A binder to this site has to satisfy two kinds of chemistry at once: charged arginine and lysine side chains, which are costly to take out of water, lie alongside aromatic and aliphatic surface and exposed backbone. The target is growth factor receptor-bound protein 2 (Grb2), specifically its SH2 domain. Every structure and binding outcome here is predicted by computer, and none is measured.

Target sequence: GGGWYYGRITRADAEKLLSNKHEGAFLIRISESSPGDFSLSVKCPDGVQHFKVLRDAQSKFFLWVVKFNSLNELVEYHRTASVSRSQDVKLRDM

Starting binder, a minibinder of 65 residues: MSIYTAILRELNAMIERVSRAIELAKKAGASGKVVRTLEEIREALLEIYDEIFEYEEKEDEAALQ

Predicted structure:
């Protein structure tokens, strides 16, 4: 079983890991853009897309609207609710 | 919080508002032109989101090298 957490890998590394995987294949990585922030990289029909995992004033995690107390809860929710606002892309393990 | 993260938060809010507007327009039976135009706006916002986020990550990576 591999997990979906890949730690400190670059955006380019995530693209290499996901480019030949099935639609919905994904990983969470440490964002290079802000200390302690995370990025979600996902294989979408038109290539690998990257989403910043945002934090609110109560330190909850979110991509769009729904807030979560943990990355795991965010990931589990998006297995059934699209991460993309233009395509229907749900998370599936690599 | 970086300025790029602040921009991404604003883009997130804009994308969510236009997505709601699209759903409401469809429920109201709005014309295909109205719905299509709103969808084009959302696509443009998503393109900007991708560009800003990529730039933020490349800038941070370069600063760490």
């Amino acid at each position: 079983g591999g997990g979906w957490y890949y730690g400190r890998i670059t955006r380019a590394d995530a693209e290499k890991l996901l480019s030949n995987k099935h639609e919905g294949a994904f990983l969470i990585r440490i964002s290079e853009s802000s200390p302690g922030d995370f990025s979600l990289s996902v294989k979408c029909p038109d290539g690998v897309q990257h989403f910043k995992v945002l934090r609110d004033a109560q330190s909850k995690f979110f991509l769009w609207v729904v807030k979560f107390n943990s990355l795991n809860e965010l990931v589990e929710y998006h297995r059934t609710a699209s991460v993309s606002r233009s395509q229907d892309v749900k998370l599936r393990d690599m | 919080m970086s300025i790029y993260t602040a921009i991404l938060r604003e883009l997130n809010a804009m994308i969510e508002r236009v997505s709601r507007a699209i759903e409401l327009a469809k429920k109201a039976g709005a014309s295909g032109k109205v719905v299509r135009t709103l969808e084009e706006i959302r696509e443009a916002l998503l393109e900007i989101y991708d560009e800003i986020f990529e730039y933020e990550e490349k800038e941070d990576e370069a600063a760490l090298q």

The binder meets the target with two helices. Helix 1 runs past the target's Lys52, Leu54 and Trp64, while helix 2 stretches from its Arg85 loop, across the strand carrying Phe51, to Arg11 and Arg29. Each mutant is compared with the baseline, meaning the best design so far.

F53D lowers predicted affinity sharply. The binder's Phe53, on helix 2, lies against the target's His50, Phe51 and Lys52. Aspartate trades that packing for salt bridges to Arg11 and Lys52, and the binder's Glu57 loses its hydrogen bond to target Ser39. Even among basic residues, this position seems to need nonpolar bulk more than charge.

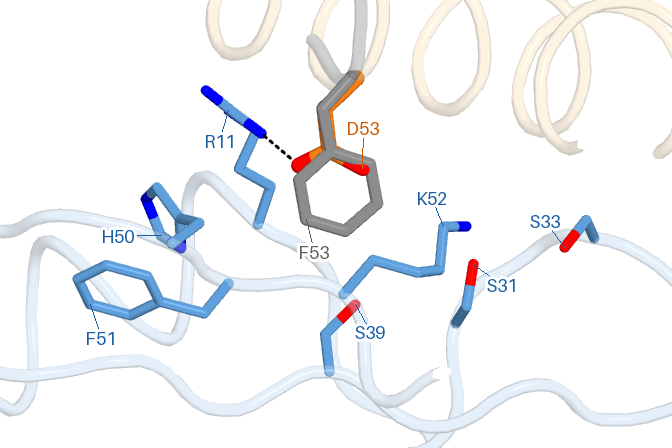
F53D beside the target's Arg11, His50, Phe51 and Lys52, with the old side chain gray, the new one orange and target residues blue. These views use one predicted model apiece and draw its polar contacts as dashes; only those that persist from model to model count as bonds in the text.

E61R leaves predicted binding about where it was. Glu61, near the end of binder helix 2, rests against target Thr10, which arginine only grazes. That a charge reversal matters so little suggests a peripheral position, and the baseline keeps its glutamate.

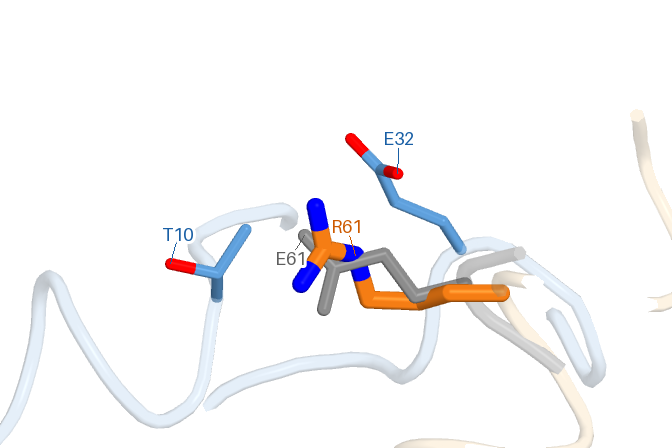
E61R with the target's Thr10 and Glu32.

E57Q brings a large predicted loss. From helix 2, the binder's Glu57 forms salt bridges with target Arg11 and Arg29 and a hydrogen bond with Ser39. Glutamine has nearly the same shape but no charge. The mutant cannot be placed reliably on the target, so its contacts are unknown, but the missing charge is the likely cause.

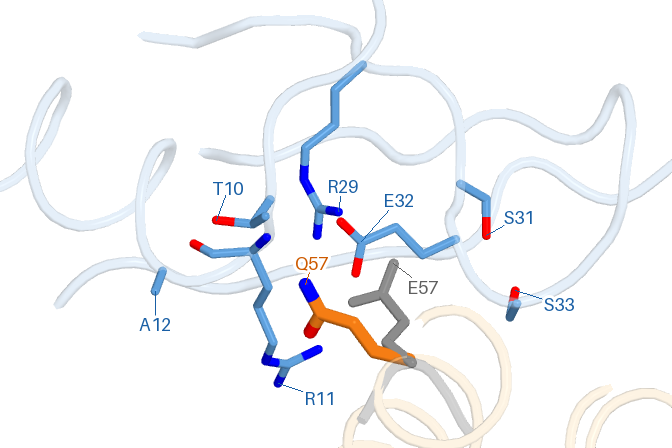
E57Q laid onto the earlier design's pose, near target Arg11, Arg29 and Ser31.

With D50M, predicted binding is weaker. Asp50 on binder helix 2 only skims the target's Arg11, Gln49 and His50. Methionine reaches target Phe51, and the binder's Leu46 picks up contact with target Trp64. The added packing does not explain the loss, though a purely nonpolar side chain may suit this partly polar spot poorly.

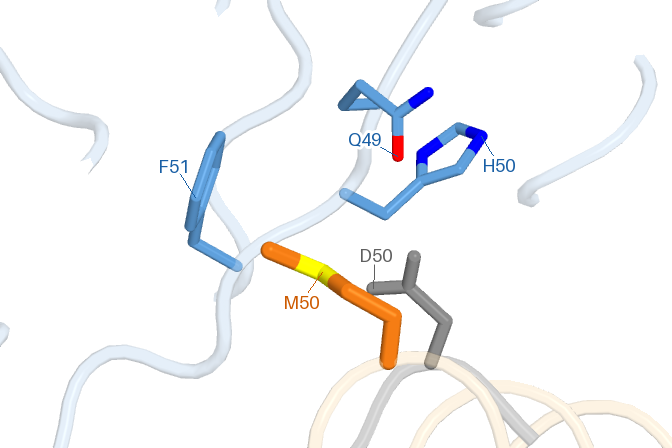
D50M next to target Gln49, His50 and Phe51.

F53L performs on a par with the baseline in silico. Leucine covers the same target residues as the ring did: His50, Phe51 and Lys52. Set beside the aspartate result, this suggests that position 53 needs hydrophobic packing but not necessarily an aromatic ring. The binder keeps Phe53.

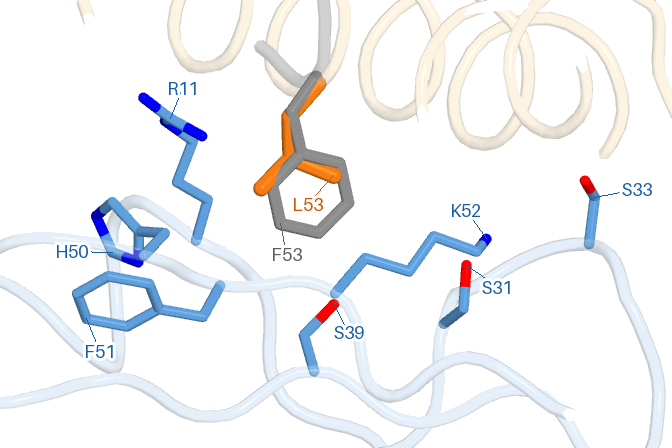
F53L against the target's His50, Phe51 and Lys52.

E16N/L46M raises predicted affinity and becomes the baseline. On helix 1, Glu16 touched target Trp64 and Val65 and formed a salt bridge with Arg85; asparagine stays against Val65 and hydrogen bonds to Arg85 and the Trp64 backbone. On helix 2, Leu46 lay against target Arg85 and Ser86, whereas the longer methionine meets Trp64 and Arg85. The binder's Glu43 also gains a hydrogen bond to target Ser86. Either change could be responsible, since they arrive together.

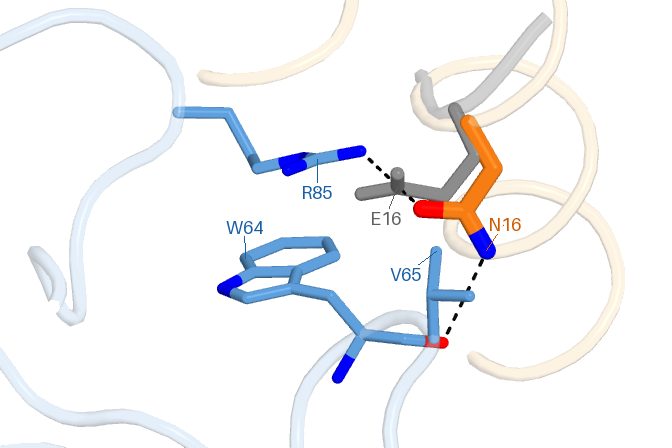
E16N with target Trp64, Val65 and Arg85.

D50H is expected to enhance affinity, and it is carried forward. Where aspartate hardly reached the target, the binder's histidine sits against Gln49 and Phe51 and hydrogen bonds to Gln49 and to the backbone of the target's own His50. Methionine also reached Phe51, so the difference plausibly lies in a ring that offers polar groups as well as surface. Elsewhere, the binder's Arg9 and Met46 gain packing, while its Asn16 and Glu43 lose their hydrogen bonds to target Arg85 and Ser86.

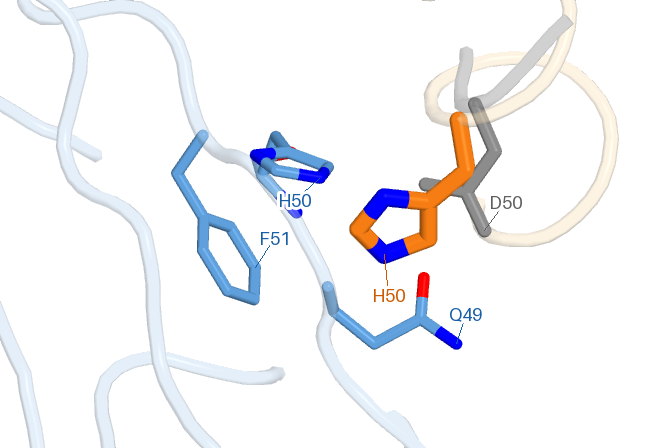
D50H alongside the target's Gln49, His50 and Phe51.

E43Q makes no appreciable difference to predicted binding and is not kept. Glu43 on binder helix 2 only brushes target Ser86, and glutamine restores a hydrogen bond there. Such a bond may be worth little more than the bonds to water it replaces.

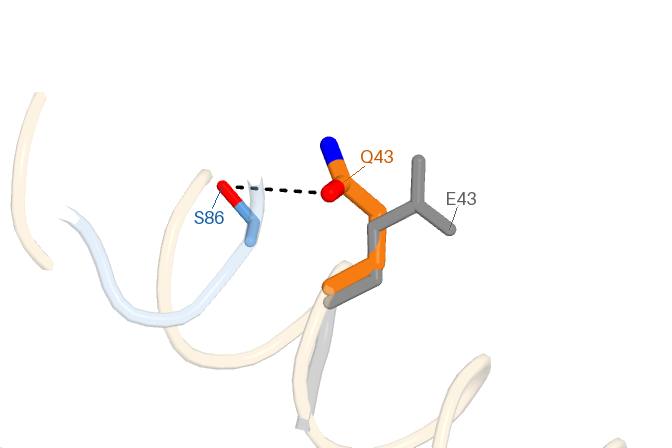
E43Q and the target's Ser86.

E57K/L64Q underperforms in silico by a wide margin. Lysine still leans on target Arg11, but it gives up the salt bridges to Arg11 and Arg29 and the hydrogen bond to Ser39, and it brings positive charge to a basic pocket. At the end of helix 2, glutamine loses the contact that binder Leu64 made with target Glu32. Given E57Q, position 57 is the likelier cause, although this mutant does not separate the two.

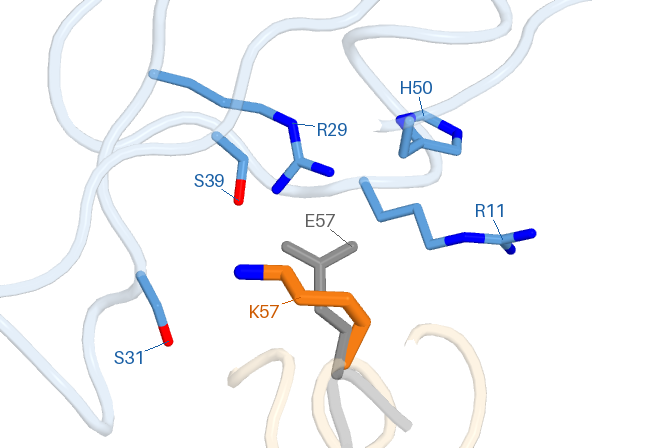
E57K among target Arg11, Arg29 and Ser39.

M46F gives a predicted loss. Phenylalanine touches the same target residues as methionine, namely Trp64, Arg85 and Ser86, while the binder's Arg9 loses contact with target Leu54. The local contacts offer no clear explanation; perhaps a rigid ring fits this space less comfortably than a flexible chain.

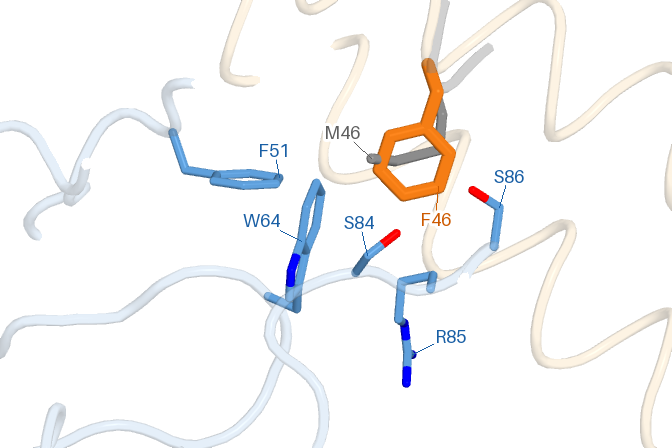
M46F with the target's Trp64, Arg85 and Ser86.

M46S is also expected to reduce affinity. Serine makes no lasting contact with the target, so the packing against Trp64, Arg85 and Ser86 disappears, and a regained hydrogen bond from binder Asn16 to target Arg85 does not make up for it. Position 46 appears to need both reach and a suitable shape.

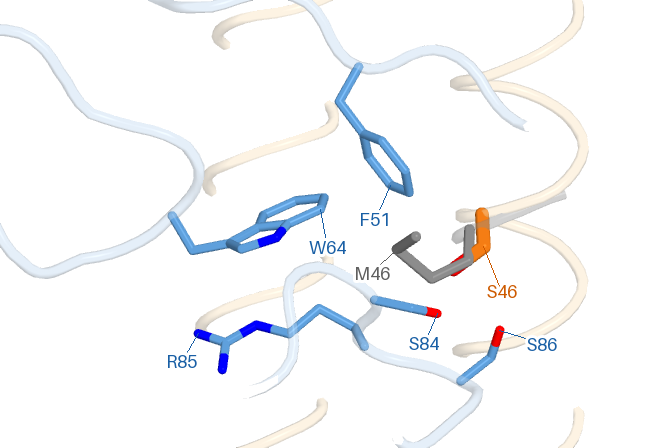
M46S in the neighborhood of target Phe51, Trp64, Arg85 and Ser86.

With E57A/E61Q, predicted affinity falls. Alanine scarcely reaches target Arg11 and loses the glutamate's salt bridges and hydrogen bond, while the binder's new Gln61 hydrogen bonds to target Glu32. Removing the carboxylate again looks costly. The loss is milder than with the other changes at position 57, but whether that reflects alanine's small size or help from Gln61 is unresolved.

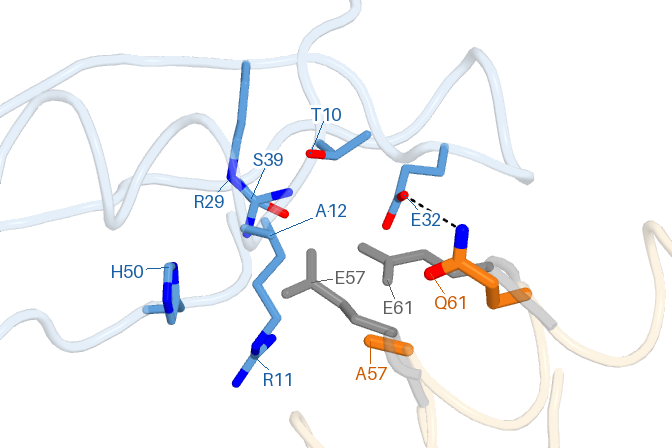
E57A/E61Q with target Thr10, Arg11, Arg29, Glu32 and Ser39.

Y49F makes predicted binding much weaker. Tyr49, on binder helix 2, sets its ring against target Phe51 and Trp64 and hydrogen bonds to the backbone of Lys52. Without the hydroxyl that bond is gone, the binder shifts, and the ring ends up against Lys52 and Leu54. Helix 1 finds new contacts but loses those made by Thr5 and Arg9. The hydroxyl seems to hold the whole binder in register.

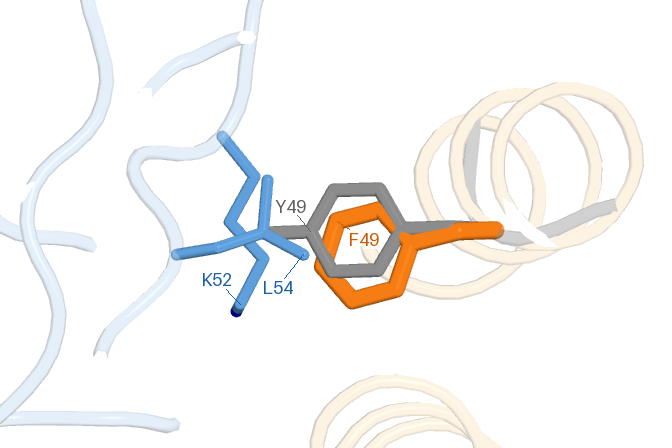
Y49F near target Lys52 and Leu54, with the old binder laid onto the new pose.

N12V outperforms the baseline in silico and takes its place. Asn12 on binder helix 1 lay against target Leu54 and Trp64 and hydrogen bonded to the Leu63 backbone. Valine keeps the packing and gives up the bond, and far along helix 2 the binder's Leu64 gains contact with target Ser33. A small nonpolar side chain probably suits the leucine and tryptophan better than an amide, which must shed water to sit there.

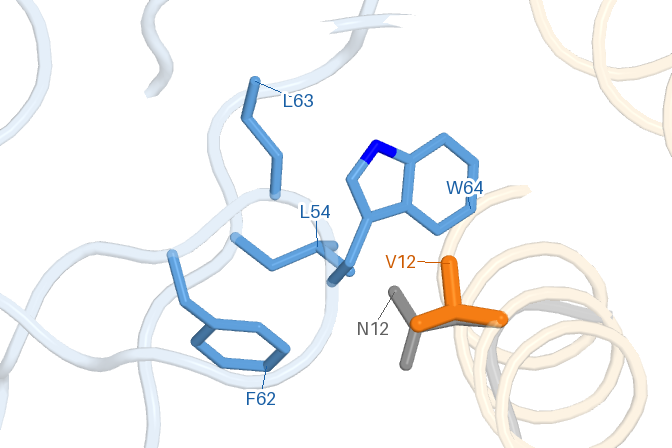
N12V beside the target's Leu54, Leu63 and Trp64.

After R9H, predicted affinity is essentially unchanged. Arg9 on binder helix 1 touches target Leu54 and hydrogen bonds to the Arg55 backbone. Histidine keeps the Leu54 contact and exchanges the bond for packing against Phe62, apparently an even trade. Arg9 stays in the baseline.

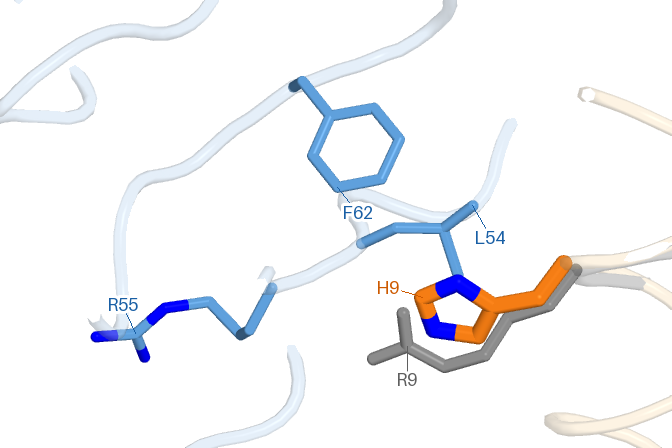
R9H with target Leu54, Arg55 and Phe62.

V12W/E54D produces a steep fall in predicted affinity. Tryptophan meets target Leu54 and Phe62 instead of Leu54 and Trp64, and on helix 2, Asp54 forms a salt bridge with target Arg11, which glutamate simply rested against. The binder shifts, its Thr5 and Arg9 losing contacts as its Arg42 and Glu43 engage target Trp64 and Arg85. An indole too large for valine's place is a reasonable reading, but a contribution from E54D cannot be excluded.

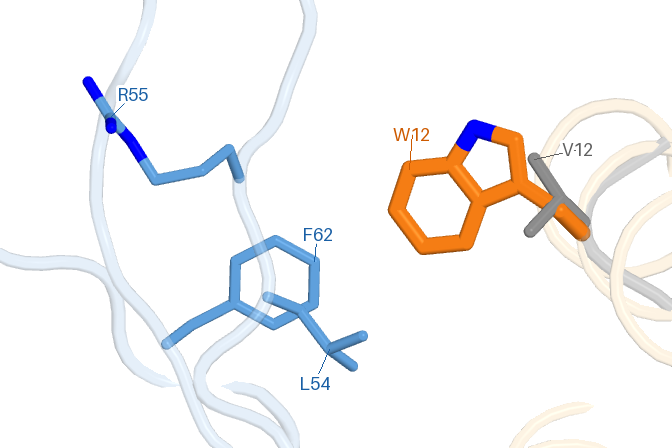
V12W near target Leu54, Arg55 and Phe62, with the old binder laid onto the new pose.

The best design overall is N12V/E16N/L46M/D50H. Its predicted binding is far stronger than that of the starting binder, and its interface is modelled with confidence.

Final sequence: MSIYTAILRELVAMINRVSRAIELAKKAGASGKVVRTLEEIREALMEIYHEIFEYEEKEDEAALQ

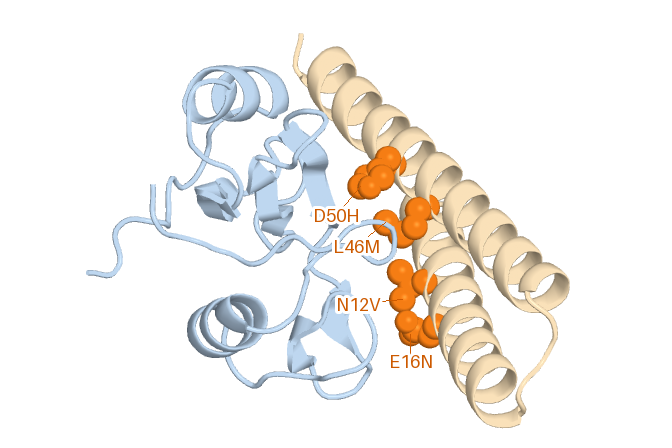
The whole final complex, with the target pale blue, the binder pale orange and the side chains that differ from the start as orange spheres.

The predictions favor a binder anchored by helix 2, through residues present from the start. Position 57 wants a carboxylate facing the target's Arg11, Arg29 and Ser39. Position 49 wants tyrosine, with its hydroxyl on the backbone of target Lys52, and position 53 wants a hydrophobic side chain, phenylalanine or leucine, over that same strand. Around these anchors, the favored choices are histidine at 50, which both packs and hydrogen bonds, and a compact nonpolar valine at 12 against target Leu54 and Trp64. Methionine at 46 and asparagine at 16, favored as a pair, complete the contacts around Trp64.

The changes to avoid, by the same predictions, are neutralizing or reversing the charge at 57, removing the hydroxyl at 49, and placing aspartate at 53, methionine at 50, serine or phenylalanine at 46, or probably anything very bulky at 12. Binder positions 9, 43 and 61 tolerate the single changes tried. An extra salt bridge or hydrogen bond does not by itself promise a predicted gain on this target; each side chain has to match the size and polarity of the patch it faces.